Researcher: The target is a bacterial SnoaL-like polyketide cyclase, with this sequence: MKVSALELTQLFIEEAFNKGNLSALDKIIHPNYLYRSPGNEVKGIDELKAFISAFRHGFPDLSLKIDDQVFAEDKACTSFTLTGTHMEEFMGIPATNRQVNVHGIVMSRFQDNKILEDWEVLDELSLLQQLGVVPDLS

The starting design is a 67-residue minibinder: MSKKELFKLVAKEAQEKEFKTAEEVRAFLKEKMPDEKISEEPFGPGRALFYIKYGDEYVPVAFANLQ

The two are predicted to dock like this:
């Protein structure tokens, strides 16, 4: 049975990131999964679950909202907004209790009705500036 | 104390130490939890996440600078 790219992306974001239901990933993530972003590389489902767990640890109220999507053949590009409150250590930064609101874009490639690859850019500079650990570059 | 309580206490102590390198973190974690399998992965610019897979949970225990 085919699961649409929309359904796969929605399950990934809503179940794993927003709800913390990491077991949902077992059905939607390809065995050869590779995630890349500047400074990050996540290979396979165990590393992906740990990656998400680290985000949810730092930001227990983490929420990703899909802002827009475009689809073509075996790919989707998803524009999203990440929000949360920094309540525990994250990226070596002790809890600041600051709220963050940052934008990101991920390009996903699908194979065998699963997410095979993700290439993501998150506005990490804005994130770090909002956390107060990198000066404003104005 | 339970293993999960130990992981959380060690994670809090690691945070307070403000380690500068991954090697410092590895040495600390090995000293505090010599029998645990601690995994590493890249996490953020020039940084690594250290975690323990405990049952179905993935427990973060430290972050370190890789550079």

Where does it sit?

Modeller: Its sheet lies against the target's helical stretch from Asp46 to His57, between the strand around Asn40 and the loop around Met91. All structures and binding effects here are model predictions, not experimental findings.

Researcher: The opening round makes K12R/F43L/P60F in the binder. What happens?

Modeller: It is far less likely to bind, by the model, and has no reliable pose. Binder Phe43 originally fills a hydrophobic patch formed by target Phe51, Ala54, Phe55, Phe90 and Met91, while binder Pro60 rests on Ala54 and His57. Lys12 has no steady partner. Changing both packing residues may be too disruptive.

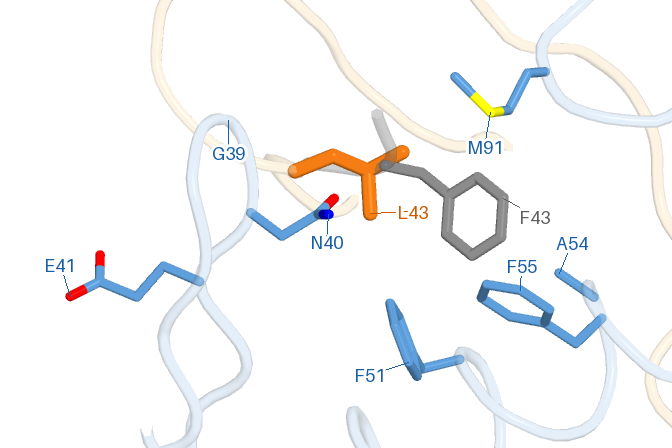
F43L overlaid on the earlier pose near target Phe51 and Met91, with the old side chain gray, the new orange and target residues blue. These views use one predicted model apiece and draw its polar contacts as dashes; the text follows the consensus of the predictions, so the two can differ.

Researcher: What about P45V/Y58N?

Modeller: The model rates binding much less likely and cannot place the binder. Its loop residue Pro45 only grazes the target, but Tyr58, on the third strand, hydrogen-bonds to target Asp46 and packs against Asp46, Lys49 and Ala50. Asparagine probably cannot cover that surface.

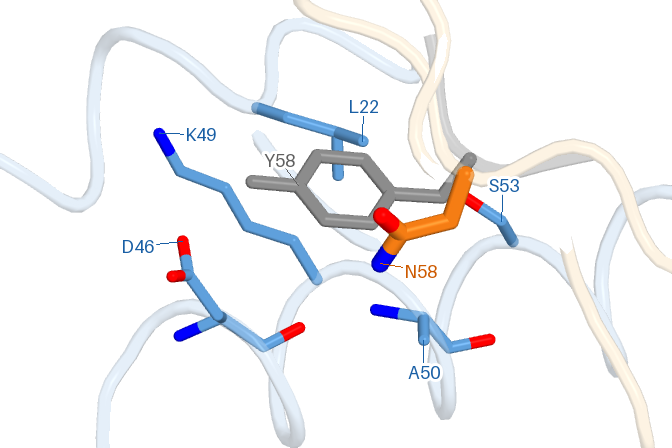
Y58N overlaid on the earlier pose near target Asp46, Lys49 and Ala50.

Researcher: And Y58S/P60L?

Modeller: Predicted binding is far less likely, with no dependable pose. Both binder positions face the target helix. Serine keeps a hydroxyl without tyrosine's reach, and leucine lacks proline's compact ring, so either could be responsible.

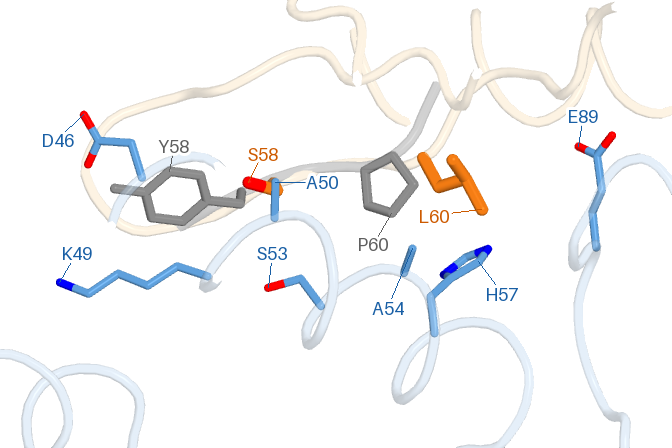
Y58S/P60L overlaid on the earlier pose near target Asp46, Ala54 and His57.

Researcher: How does F43W/K53F fare?

Modeller: It is much less likely to bind, by the model, and finds no settled position. Tryptophan may crowd the hydrophobic patch, while phenylalanine cannot make binder Lys53's salt bridge to target Asp46.

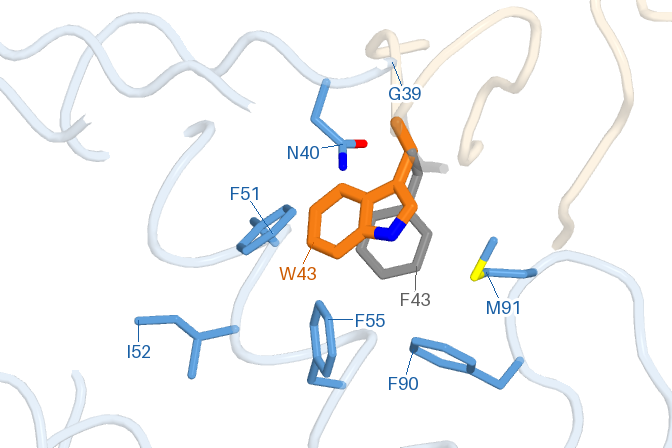
F43W overlaid on the earlier pose near target Phe51, Phe55 and Phe90.

Researcher: What does E41Q/F63A do?

Modeller: The predicted chance of binding is about the same, so the starting design stays. Binder Glu41 sits near the like charge of target Glu47, and glutamine instead hydrogen-bonds to that residue's backbone. However, binder Ala63 gives up most of phenylalanine's packing on the target loop from Glu89 to Gly92. A gain and a loss may cancel.

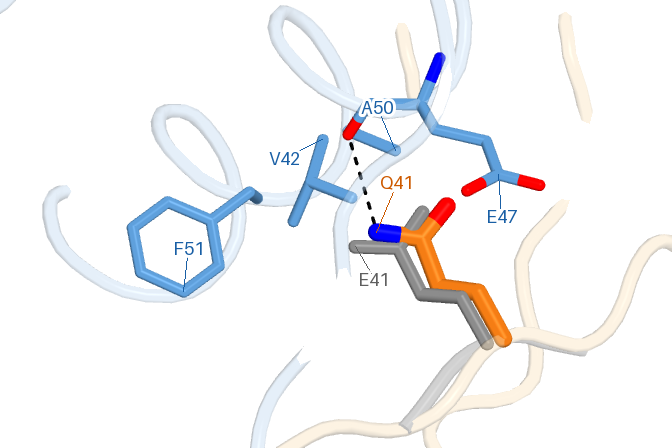
E41Q beside target Val42 and Glu47.

Researcher: And K8R/E41V?

Modeller: This is more likely to bind, by the model, and becomes the current lead. Binder Val41 packs against target Glu47 without the charge repulsion. On the binder's first helix, Arg8 brushes target Glu88, where lysine has no steady contact. Either substitution could contribute.

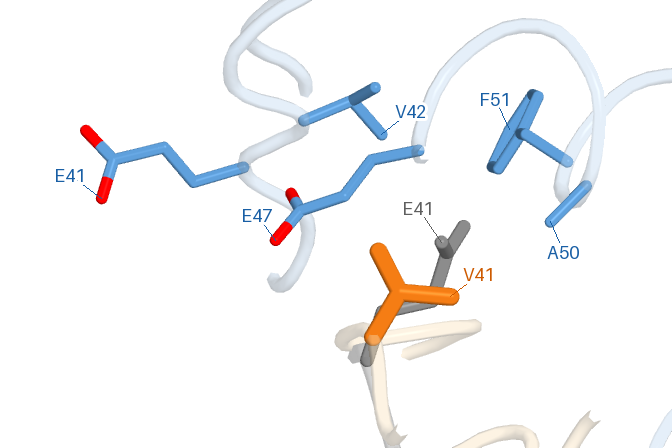
E41V beside target Glu41, Val42 and Glu47.

Researcher: What about R47Q alone?

Modeller: The model finds binding more likely, so Gln47 joins Arg8 and Val41 in the current lead. Arg47, on the binder's second strand, has by now only a glancing contact with target Met91. The glutamine amide hydrogen-bonds to Met91's backbone, which plausibly explains the gain.

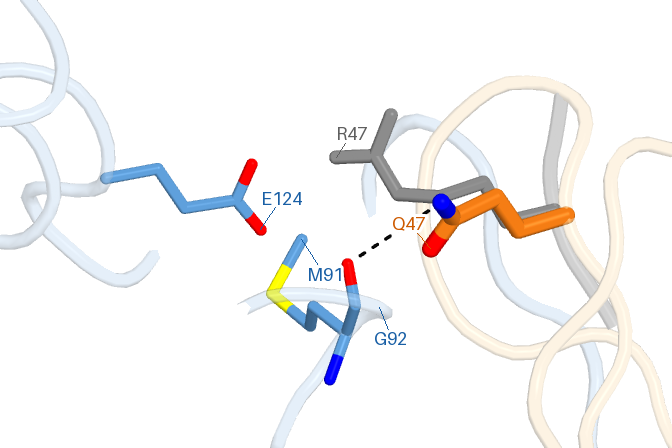
R47Q beside target Met91 and Gly92.

Researcher: How does R8L/Q15R/L49I compare?

Modeller: Binding is far less likely, by the model, and the pose is uncertain. Before the change, binder Arg8 skims target His57 and Glu88, binder Gln15 packs on Glu89, and binder Leu49 covers Ala50 and Ala54. Their separate effects cannot be distinguished.

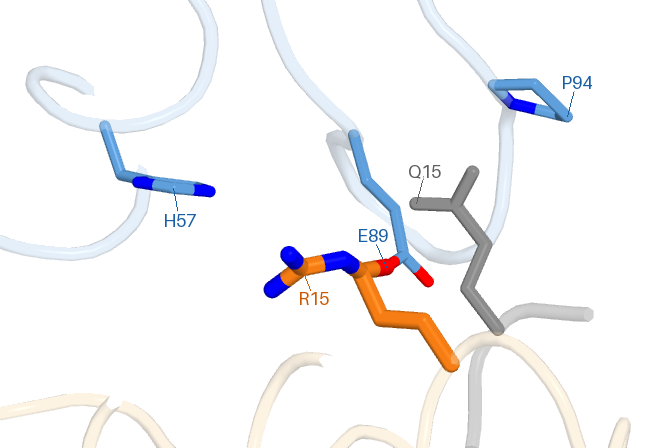
Q15R near target His57, Glu89 and Pro94.

Researcher: And R8K/V41P/Q47R?

Modeller: This one is predicted to be much less likely to bind, with no clear pose. Two binder positions revert, giving up Gln47's route to the target Met91 backbone. Proline replaces the valine against target Glu47 and, lacking a backbone NH, may distort the binder's first strand.

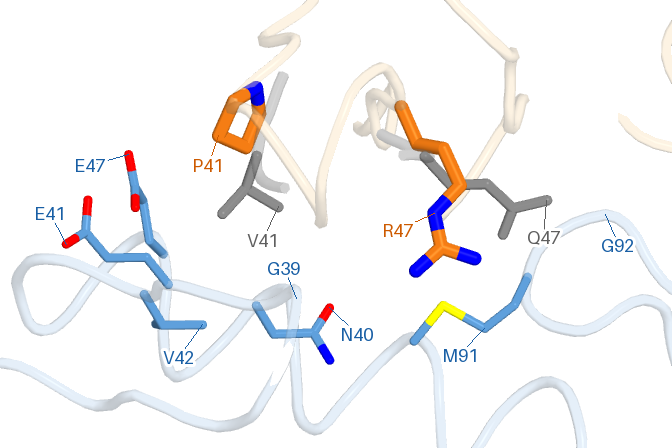
V41P/Q47R near target Asn40, Glu47 and Met91.

Researcher: What comes of L49M/Y58F/P60A?

Modeller: The model makes binding far less likely. Binder Met49 still covers the target's two alanines. Binder Phe58 keeps packing on the helix but loses the hydrogen bond to target Asp46 and a backbone bond to Ser53, while binder Ala60 lets go of Ala54 and His57. Those losses probably matter most.

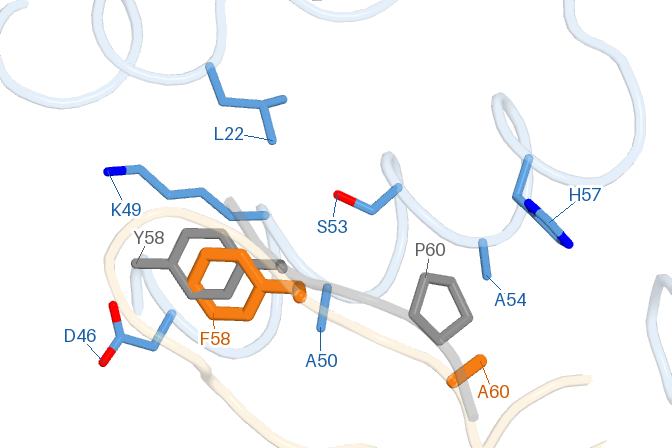
Y58F/P60A near target Asp46, Ser53 and His57.

Researcher: And G44Q/L49I?

Modeller: It is much less likely to bind, by the model. Binder Gln44 keeps glycine's backbone hydrogen bond to target Asn40. Binder Ile49 leaves target Ala50 for Phe51 and Met91, and binder Phe43 loses Ala54, Phe55 and Phe90. The branched isoleucine may be displacing its neighbour.

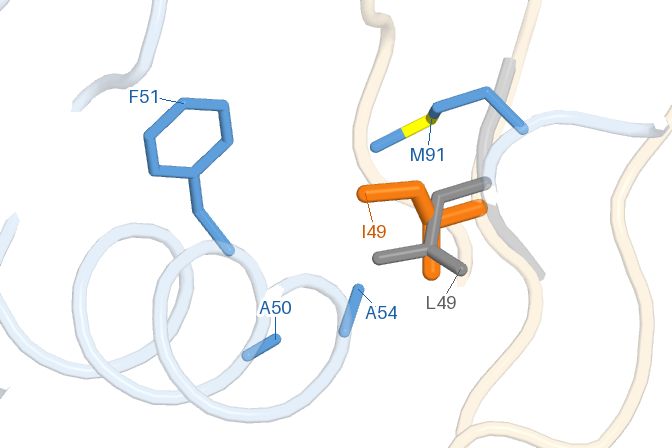
L49I among target Ala50, Phe51, Ala54 and Met91.

Researcher: What about G44D/Q47I/P60E?

Modeller: Predicted binding becomes far less likely, and no trustworthy pose emerges. Binder Ile47's side chain cannot hydrogen-bond to target Met91. The other substitutions bring negative charge toward an already acidic site, which may compound the loss.

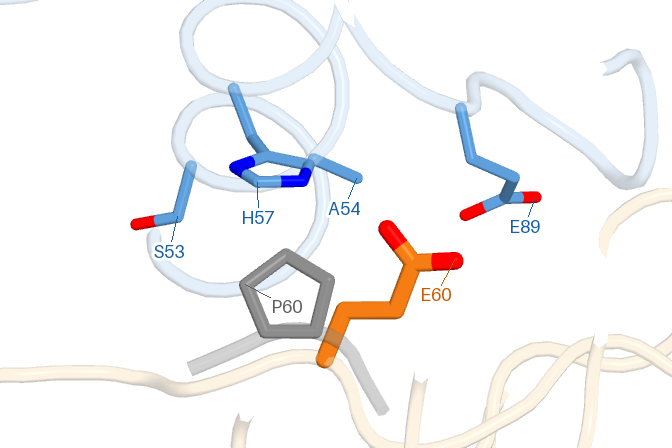
P60E near target Ser53, Ala54 and His57.

Researcher: How about Q47N/L49H?

Modeller: The model judges it much less likely to bind and leaves its position unresolved. The binder's shorter Asn47 may fall short of target Met91, and polar histidine probably suits the methyl groups of target Ala50 and Ala54 less well than leucine.

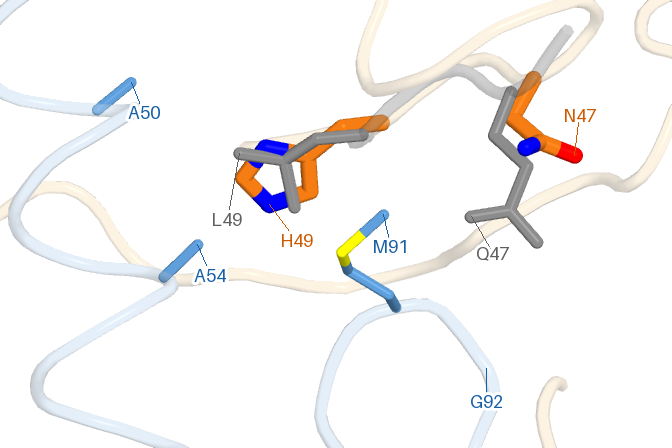
Q47N/L49H near target Ala50, Ala54 and Met91.

Researcher: What does F43L do by itself?

Modeller: Binding is about as likely as before, by the model, so the current lead stays. The pose shifts, though. Binder Leu43 keeps only target Phe51 from the hydrophobic patch and gains a backbone-to-backbone hydrogen bond with target Glu41. Binder Gly44 and Gln47 lose their hydrogen bonds, and Pro60 leaves target Ala54. Leucine alone therefore seems not to explain the opening round.

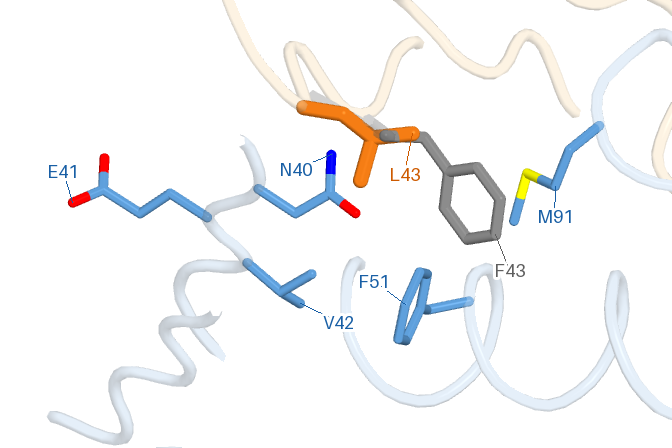
F43L near target Glu41 and Phe51, with the old binder overlaid on the new pose.

Researcher: And E23D/F43L/E57D?

Modeller: The predicted likelihood of binding is essentially unchanged, and nothing is carried forward. Binder positions 23 and 57 have no steady target contact before or after. Leu43 again pairs with target Glu41's backbone, at the same cost elsewhere, and packs on Asn40, Phe51 and Met91.

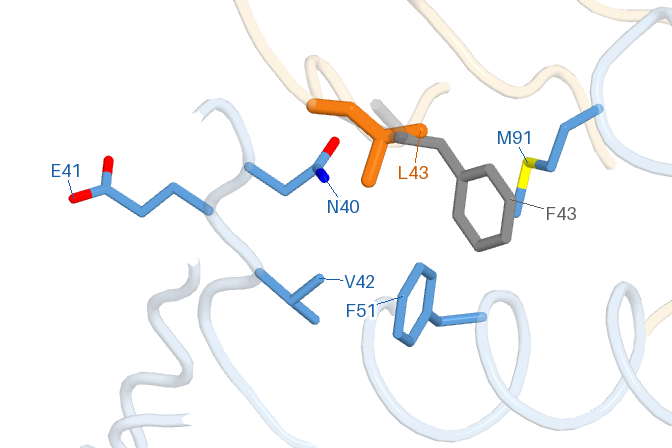
F43L near target Asn40, Glu41 and Met91, with the old binder overlaid on the new pose.

Researcher: What about R26K/F43L/Q47R?

Modeller: It is more likely to bind, by the model, and becomes the current lead. Binder Leu43 makes the same backbone pairing, and Arg47 now hydrogen-bonds to target Asn40 and the backbone of Gly39. Binder Lys26 has no steady contact. The shifted pose apparently gives the long arginine partners where glutamine has none, though Lys26's contribution is not isolated.

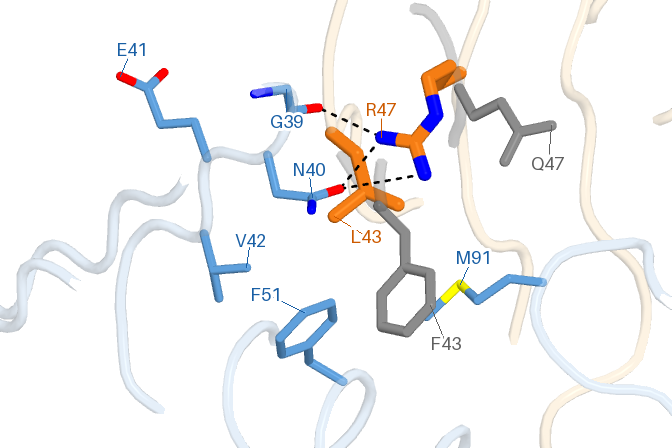
F43L/Q47R near target Gly39, Asn40 and Glu41, with the old binder overlaid on the new pose.

Researcher: How does L43F/F63N turn out?

Modeller: The model considers binding far less likely. Binder Phe43 returns to the hydrophobic patch and Gly44 regains target Asn40, but the Glu41 pairing and Arg47's hydrogen bonds disappear. Binder Asn63 trades packing on target Met91 and Gly92 for a hydrogen bond to Glu89. This fits the idea that Arg47 works best alongside leucine, although Asn63 may also hurt.

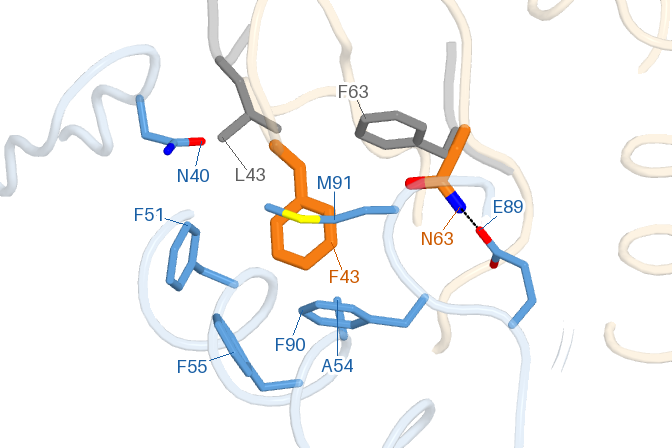
L43F/F63N near target Phe51, Glu89 and Met91, with the old binder overlaid on the new pose.

Researcher: And R8K/Y58G?

Modeller: Binding is much less likely, by the model. Lysine loses the salt bridge that binder Arg8 makes with target Glu88 in the current lead. Binder Gly58 keeps the backbone bond to target Ser53 but none of tyrosine's side-chain contacts. A new salt bridge from binder Asp56 to target Lys49, accompanied by a like-charge approach to target Asp26, does not appear to compensate.

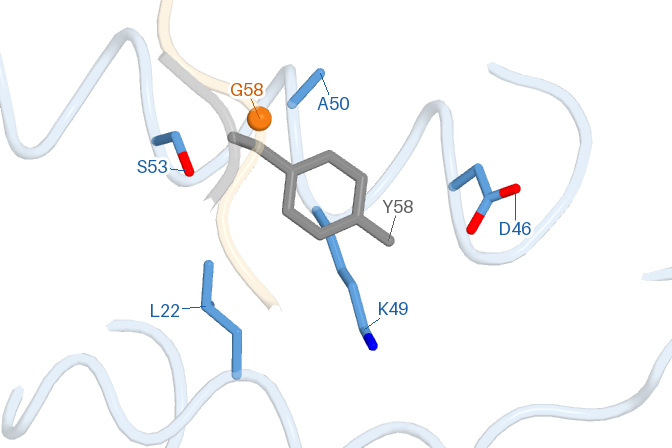
Y58G near target Asp46, Lys49 and Ser53.

Researcher: Which design is best overall?

Modeller: The one from the R26K/F43L/Q47R round, which differs from the start by K8R/R26K/E41V/F43L. It is far more likely to bind than the start, by the model, and its predicted interface is confident. Its sequence is: MSKKELFRLVAKEAQEKEFKTAEEVKAFLKEKMPDEKISEVPLGPGRALFYIKYGDEYVPVAFANLQ

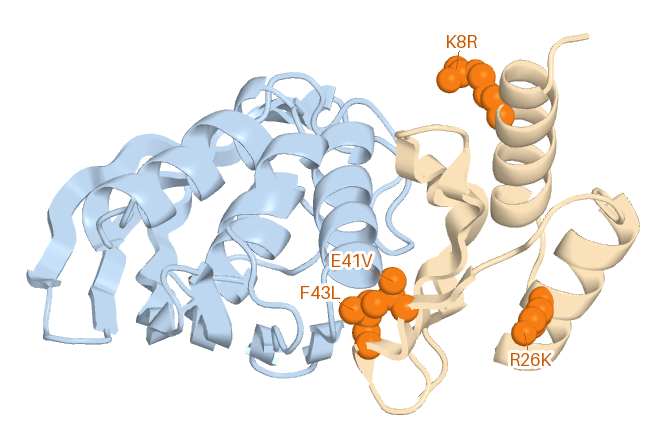
The final complex, with the target pale blue, the binder pale orange and side chains that differ from the start as orange spheres.

Researcher: What does this target want from a binder?

Modeller: Along the target helix, the predictions favor binder Tyr58 and Lys53 engaging Asp46, Leu49 and Tyr51 covering Ala50, and a compact Pro60 against His57. They favor an uncharged binder residue 41, such as valine, beside target Glu47. At the target loop, they favor binder Arg8 pairing with Glu88, Gln15 against Glu89 and a hydrophobic Phe63 on Met91.

Binder positions 43 and 47 seem best chosen together. Phenylalanine with glutamine suits the hydrophobic patch and target Met91's backbone, while leucine with arginine, preferred here, engages target Gly39 to Glu41.

The predictions argue against shrinking binder Tyr58 or removing its hydroxyl, replacing Leu49 or Pro60, putting proline at 41, or adding acidic residues at the interface. Those cautions come from combined substitutions, so each remains an inference.